Side-chain swaps in an antibody Fv against an endonuclease VII domain-containing protein

The starting design is an antibody Fv set against a helix and the following loop of an endonuclease VII domain-containing protein from Pseudonocardiaceae.

Target sequence, possibly one domain of the protein: MSRERYHRTLADQRDRRYRSRYGISSEQVDLLRYEQGYCCAICGRAESDLTQGLVVDHCHITDTVRALLCTTCNAGIGQFQDSPDLLRAAVAYLARADELIATYESERDYE

Starting design: VH: EVQLQQSGPELVKPGASVKISCKASGYLDPYSQINWVKQSHGKNLEWIGLINLDNGNTRYNQKFKGKATLTVDKSSRTAYMELLSLTSEDSAVYYCARFGSLSTDGHVWGAGTTVTVSS VL: DIQMTQTTSSLSASLGDRVTISCRASQDIGNIVHWYQQKPDGTVNLLIFYKDKLQSGVPSRFSGSGSGTDYSLTISNLEQEDIATYFCQQFSDGSWTFGGGTKLEIK

Here is the predicted structure of the unmutated complex.
Amino acid sequence: MSRERYHRTLADQRDRRYRSRYGISSEQVDLLRYEQGYCCAICGRAESDLTQGLVVDHCHITDTVRALLCTTCNAGIGQFQDSPDLLRAAVAYLARADELIATYESERDYE
Amino acid sequence: EVQLQQSGPELVKPGASVKISCKASGYLDPYSQINWVKQSHGKNLEWIGLINLDNGNTRYNQKFKGKATLTVDKSSRTAYMELLSLTSEDSAVYYCARFGSLSTDGHVWGAGTTVTVSS
Amino acid sequence: DIQMTQTTSSLSASLGDRVTISCRASQDIGNIVHWYQQKPDGTVNLLIFYKDKLQSGVPSRFSGSGSGTDYSLTISNLEQEDIATYFCQQFSDGSWTFGGGTKLEIK
């Protein structure tokens, strides 16, 4: 098998996997990378800082690709069931937790 | 459609600092980023760094660490670049830009901000 | 750090000519090459993205090609409005890099 034929076969397999799993071509994935400045769409970490690079974020309900994410952000939104409402609740929780800690420290100073 | 409005020209003295702005108008996807580019002598383009307008995350060209600081005001969707300890080598036109060019907004460059360091 | 080299800094050609501007990367950049036109008034326009995709509104006389480390912008049937400086751009290792530019003059 020639080196040129071998490399063409690998590129074809990558493209087929993206089309099969997500309904988009490898070229479309590369263009998303460009559009996102080669960073995770949520946290902004550069793909060059990620050991696994960027992964495709796929909405299981609409069966569509949303963007490219780092594995941590992709897993994180999945843990919140891809739900904006749950994510907003988590943001509110963290804000209240920080506020309660500040209140406790202030009251402790007066004791 | 997205537009990037840059602050006006700056004439500054050596040793001072300057802060220039880039305000985004129109919709910018949350994963979109504002890039800063220096153009010296009307030719050489150098990427300075980028900032995400929604979360403030930055990346810098190593050459510009310590020279440039990128910040954002999230409520006004305005990116800022501060240049420190100015010398004549910092005299340039500074652009802000979005480099994404796919389907929705395309590529967008601001008109540039001229910084002149008088020696 | 990846370098982008445009060995031709200035190019002179006649109206109607076909011109090719070259850009060489210091290593394989996987077709992630963009081409910009900067007019004499400083206005920057994207012409070509991702090696060979023509930006909307750009005349079809502009085309891009290449692979690996070697990339080109071709302008067929040169017109007066094509007087500009042309830059290649790539992304790698968390940063964007521009070529040194090729100034195109007509005459």

Binder residues are marked heavy or light and numbered sequentially along each chain, not by an antibody convention. All structures and outcomes here are computed, not measured.

The light chain lies along target E27, D30, L31 and Y34 in the helix and reaches Y38 in the loop. The heavy chain covers the end of the helix, around target E35, and continues over the loop to A46 and D49.

Step 1. Q: Light Y50 rests against target E27, D30 and L31 and hydrogen-bonds to D30. What happens to binding in the light Y50R variant?

A: It is predicted to go down, and the starting design stays. The variant has no reliable pose. Arginine might seem suited to two acidic neighbors, but the tyrosine's flat ring and hydrogen bond probably matter more than added charge.

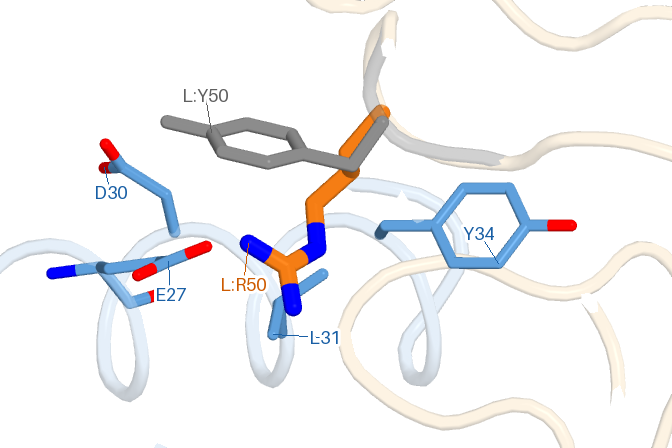
Light Y50R overlaid on the earlier pose, with the old side chain gray, the new one orange, and target E27, D30, L31 and Y34 blue. Only one of the repeated predictions is pictured each time, with dashes for its possible hydrogen bonds; some don't hold up in repeat predictions, and the text doesn't count them.

Step 2. Q: Heavy R59 touches target A46 and forms a salt bridge with D49, heavy S101 grazes target Y34, and light F91 lies against target Y38. Would the binder bind better or worse after heavy R59F/heavy S101R/light F91E?

A: Worse, by prediction, so none is kept. The variant cannot be placed with confidence. Losing a salt bridge, replacing an aromatic contact with a charge, or crowding in an arginine could each be responsible.

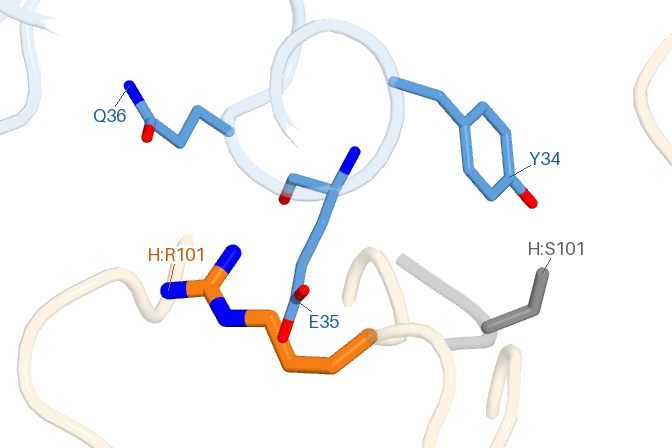
Heavy S101R overlaid on the earlier pose, near target Y34, E35 and Q36.

Step 3. Q: Heavy R59K changes only the residue that meets target A46 and D49. Is this variant a stronger binder than the best design so far?

A: No, it is predicted to be weaker, and arginine stays. No dependable pose emerges. Lysine keeps the positive charge, which suggests that this site also needs arginine's reach or its broad, hydrogen-bonding guanidinium group.

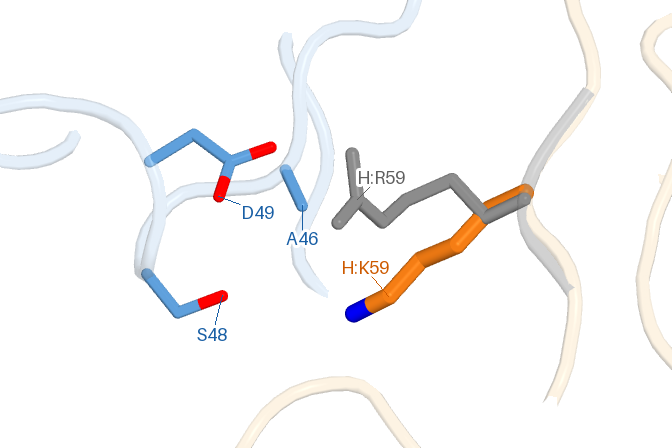
Heavy R59K overlaid on the earlier pose, near target A46, S48 and D49.

Step 4. Q: Heavy Q33 only brushes target Q36, G37, C39 and G44. Does heavy Q33N reduce affinity for the target?

A: No, it raises the predicted affinity and is carried forward. Asparagine hydrogen-bonds to the backbone of target Q36, and the pose shifts. Heavy S32 gains a hydrogen bond to target E35, while heavy L50 and N57 settle against target G37 and G44, respectively. Packing is lost between heavy R59 and target A46, heavy L102 and target E35, and light I32 and target Y38. The shorter amide may let the heavy chain sit closer to the target's backbone.

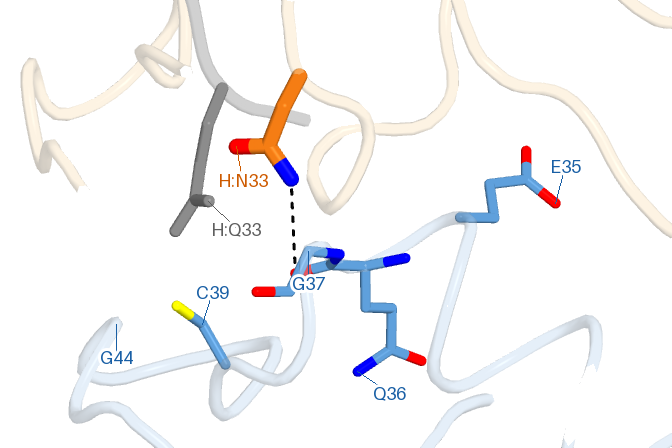
Heavy Q33N with target E35, Q36, G37, C39 and G44.

Step 5. Q: Light K53 forms a salt bridge with target E27. Suppose light K53D were introduced: what would happen to binding?

A: It is expected to weaken sharply, so lysine stays. There is no trustworthy pose to inspect, but reversing the charge probably turns attraction to target E27 into repulsion.

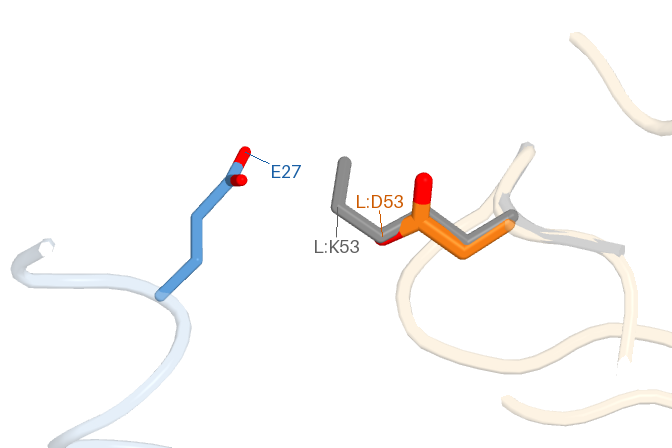
Light K53D overlaid on the earlier pose, beside target E27.

Step 6. Q: Light I32 now makes only glancing contact with target D30. For binding, is light I32K an improvement or a regression over the best design so far?

A: A predicted improvement, and it is kept. The lysine and light F91 both come to rest against target D30, while heavy S101 loses a backbone hydrogen bond to target E35. A long, positive side chain plausibly suits this acidic stretch of helix, although no salt bridge from the lysine appears here.

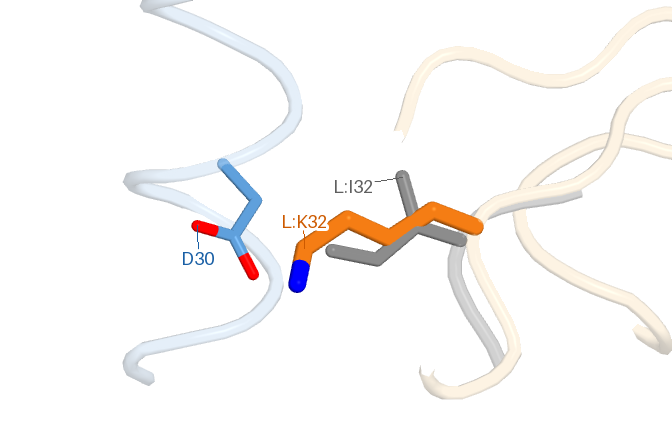
Light I32K beside target D30.

Step 7. Q: Light G94 just reaches target Y38. What happens to binding in the light G94S variant?

A: Predicted binding stays put, and glycine remains. Serine makes fuller contact with target Y38, but so small an addition apparently counts for little.

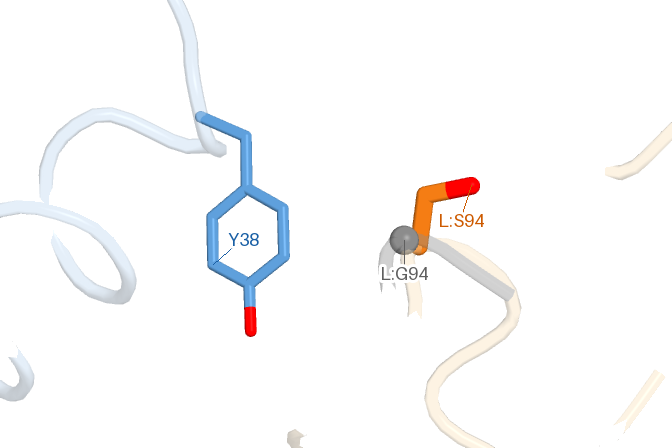
Light G94S beside target Y38.

Step 8. Q: Light D93 also skims target Y38. Would the binder bind better or worse after light D93S?

A: Neither: it is computed to be similar, and the swap is set aside. Serine touches target Y38 just as lightly, suggesting that the charge at this position matters little.

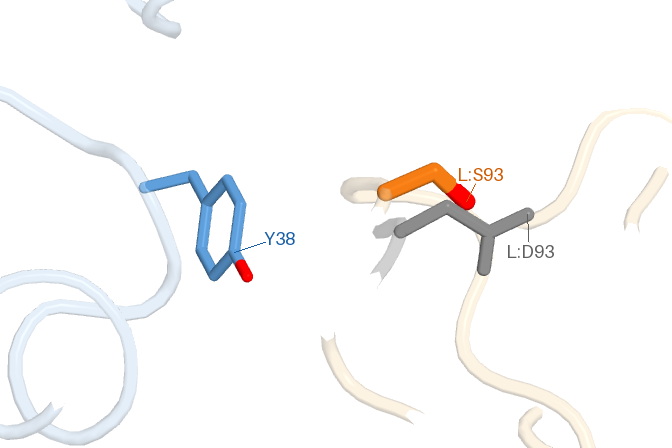
Light D93S beside target Y38.

Step 9. Q: Heavy N57 hydrogen-bonds to the backbone of target C43 and lies against G44. Is the heavy N57R variant a stronger binder than the best design so far?

A: No, it is predicted to be equivalent, and asparagine stays. Arginine keeps both contacts and adds packing against target C43. Either side chain can bond to the backbone, which may explain the tie.

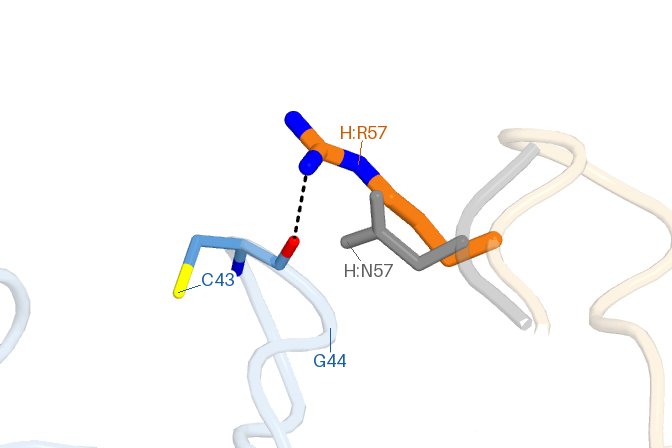
Heavy N57R with target C43 and G44.

Step 10. Q: Heavy Y31 leans on target A41 and A67, heavy N52 has no consistent target contact, and heavy N55 grazes target I42. Does heavy Y31S/N52F/N55V reduce affinity?

A: No, modelled affinity rises, and all three swaps are kept. The phenylalanine covers target C39 and G44, the serine only brushes A41, and the valine skims I42, C43 and G44. Heavy R59 regains target A46, heavy D29 no longer sits near the like-charged target E35, and heavy N33 loses its bond to the target Q36 backbone. New packing on the loop and less repulsion could both help, but no single swap can be credited.

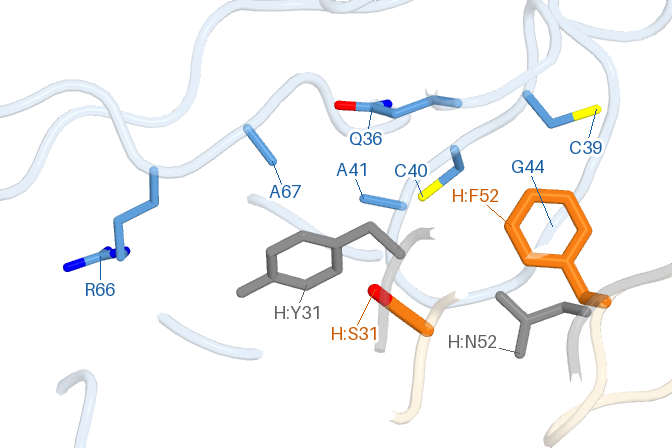
Heavy Y31S/N52F with target residues including C39, A41, G44 and A67.

Step 11. Q: Heavy N57 now rests on target G44, while heavy S103 and light S92 lightly touch target E35 and Y38, respectively. Suppose heavy N57R/heavy S103N/light S92Y were introduced: what would happen to binding?

A: Little change is predicted, and none is adopted. The arginine hydrogen-bonds to the backbone of target C43 and lies along G44 and R45. The new asparagine finds no steady partner, and the tyrosine only grazes target Y38. Heavy L102 gains contact with target E35, and light K32 forms a salt bridge with target D30 as light F91 leaves it. The gains and losses may offset each other.

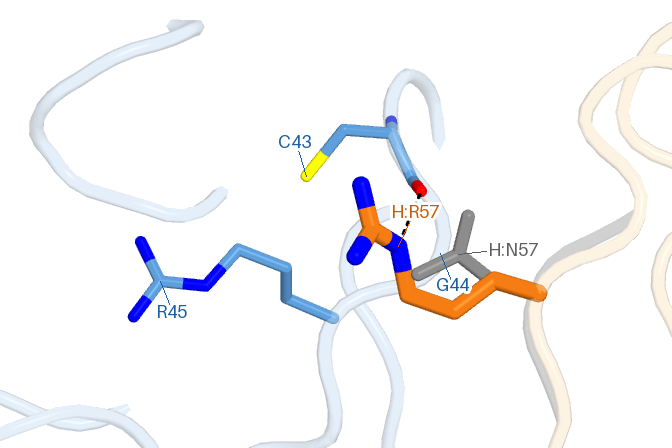
Heavy N57R with target C43, G44 and R45.

Step 12. Q: Heavy F99 sits against target Y34, light G94 brushes target Y38, and light W96 spans target Y34, G37 and Y38. For binding, is heavy F99W/light G94S/light W96F an improvement or a regression?

A: Neither; it is predicted to be on par, and the best design so far stands. Both new rings keep their predecessors' partners, and the serine meets target Y38. Light F91 adds contact with target L31, and light S92 a backbone hydrogen bond to target Y38. The contacts do not explain why these additions bring no gain.

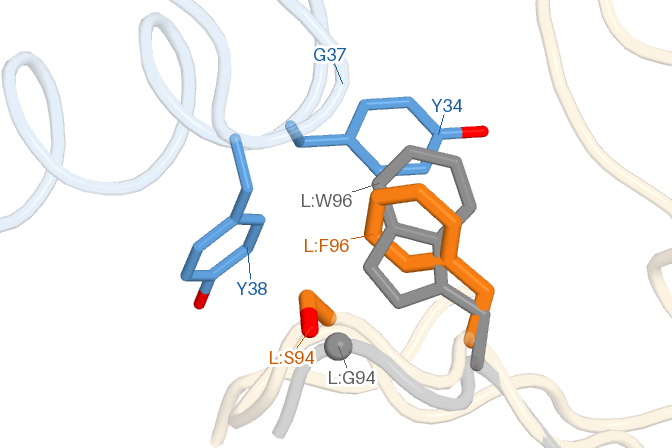
Light G94S/W96F with target Y34, G37 and Y38.

Step 13. Q: Light W96F alone changes the ring that meets target Y34, G37 and Y38. What happens to binding in this variant?

A: It is expected to stay put, and tryptophan remains. Phenylalanine keeps the same partners, and the extra light F91 and S92 contacts from step 12 recur. Either aromatic ring seems sufficient here.

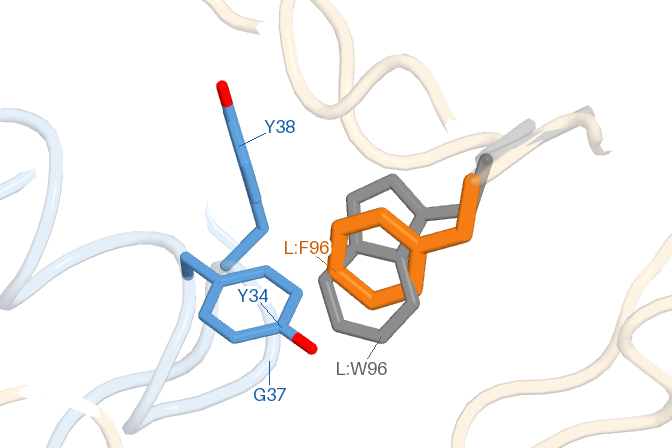
Light W96F with target Y34, G37 and Y38.

Step 14. Q: In the best design so far, heavy S101 hydrogen-bonds through its backbone to target E35. Would the binder bind better or worse after heavy S101L?

A: Neither: predicted binding is similar, so serine stays. Leucine keeps the bond and adds packing against target Y34, and heavy S103 gains a backbone hydrogen bond to target E35. However, heavy D105 brings a like charge near that glutamate, and light F91 loses target D30, possibly cancelling the benefit.

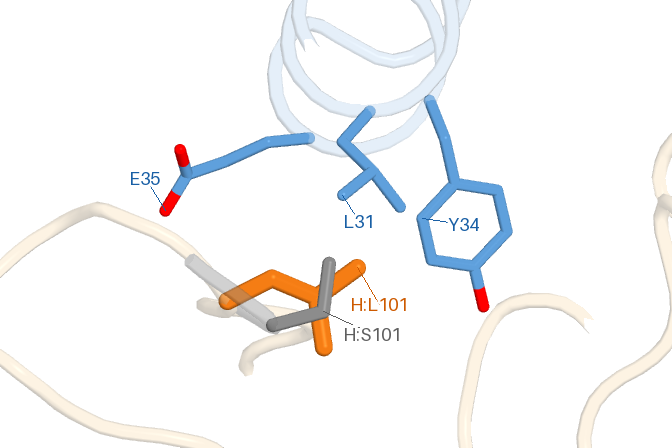
Heavy S101L with target L31, Y34 and E35.

Step 15. Q: Heavy F52 covers target C39 and G44, light H34 touches target Y34, and light Y50 lies on target E27, D30 and L31, hydrogen-bonding to D30. Is heavy F52Y/light H34R/light Y50Q a stronger binder than the best design so far?

A: No, it is predicted to be far weaker and is dropped. Its placement is too uncertain to give contacts. Losing the light Y50 ring is a plausible cause, given step 1, but an arginine crowded against target Y34 or a hydroxyl added beside the loop could also contribute.

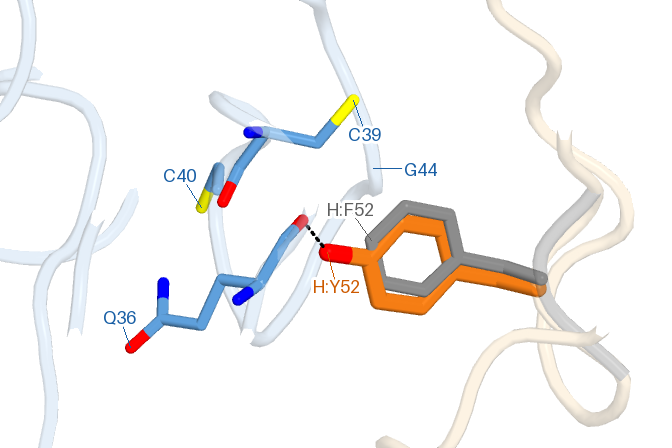
Heavy F52Y overlaid on the earlier pose, near target Q36, C39, C40 and G44.

The best design overall comes from step 10. It carries heavy Y31S/Q33N/N52F/N55V and light I32K, and is predicted to bind far better than the starting design, with a confidently modelled interface.

Final design: VH: EVQLQQSGPELVKPGASVKISCKASGYLDPSSNINWVKQSHGKNLEWIGLIFLDVGNTRYNQKFKGKATLTVDKSSRTAYMELLSLTSEDSAVYYCARFGSLSTDGHVWGAGTTVTVSS VL: DIQMTQTTSSLSASLGDRVTISCRASQDIGNKVHWYQQKPDGTVNLLIFYKDKLQSGVPSRFSGSGSGTDYSLTISNLEQEDIATYFCQQFSDGSWTFGGGTKLEIK

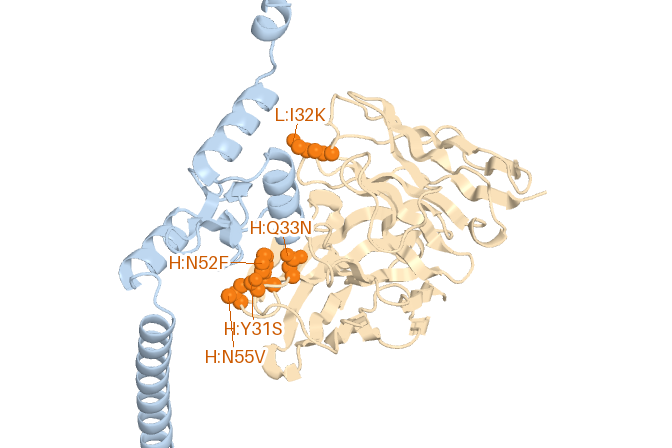
The final complex, with the target pale blue, the binder pale orange, and side chains that differ from the start as orange spheres.

Along the target's helix, the predictions favor positive charge beside the acids and rings or other nonpolar side chains over the hydrophobic surface. Light K53 pairs with target E27, light K32 meets target D30, and light Y50 spans both acids. Light F49, light Y50 and heavy L102 cover target L31. Target Y34 is surrounded by the rings of heavy F99 and light H34, F91 and W96, with hydrogen bonds from light Y36 and Q89. Phenylalanine serves about as well at light 96.

At the helix end and loop, they favor close packing and hydrogen bonds to the backbone. The short amide of heavy N33 bonds to the backbone of target E35, and heavy R59 to that of target G37. Heavy L50 rests on target G37, and heavy F52, introduced together with S31 and V55, covers target C39 and G44.

The predictions argue against an acid at light 53, giving up the tyrosine at light 50, and replacing heavy R59, even with lysine. Extra contacts from heavy 57, heavy 101 or light 94 are tolerated but bring no clear predicted gain.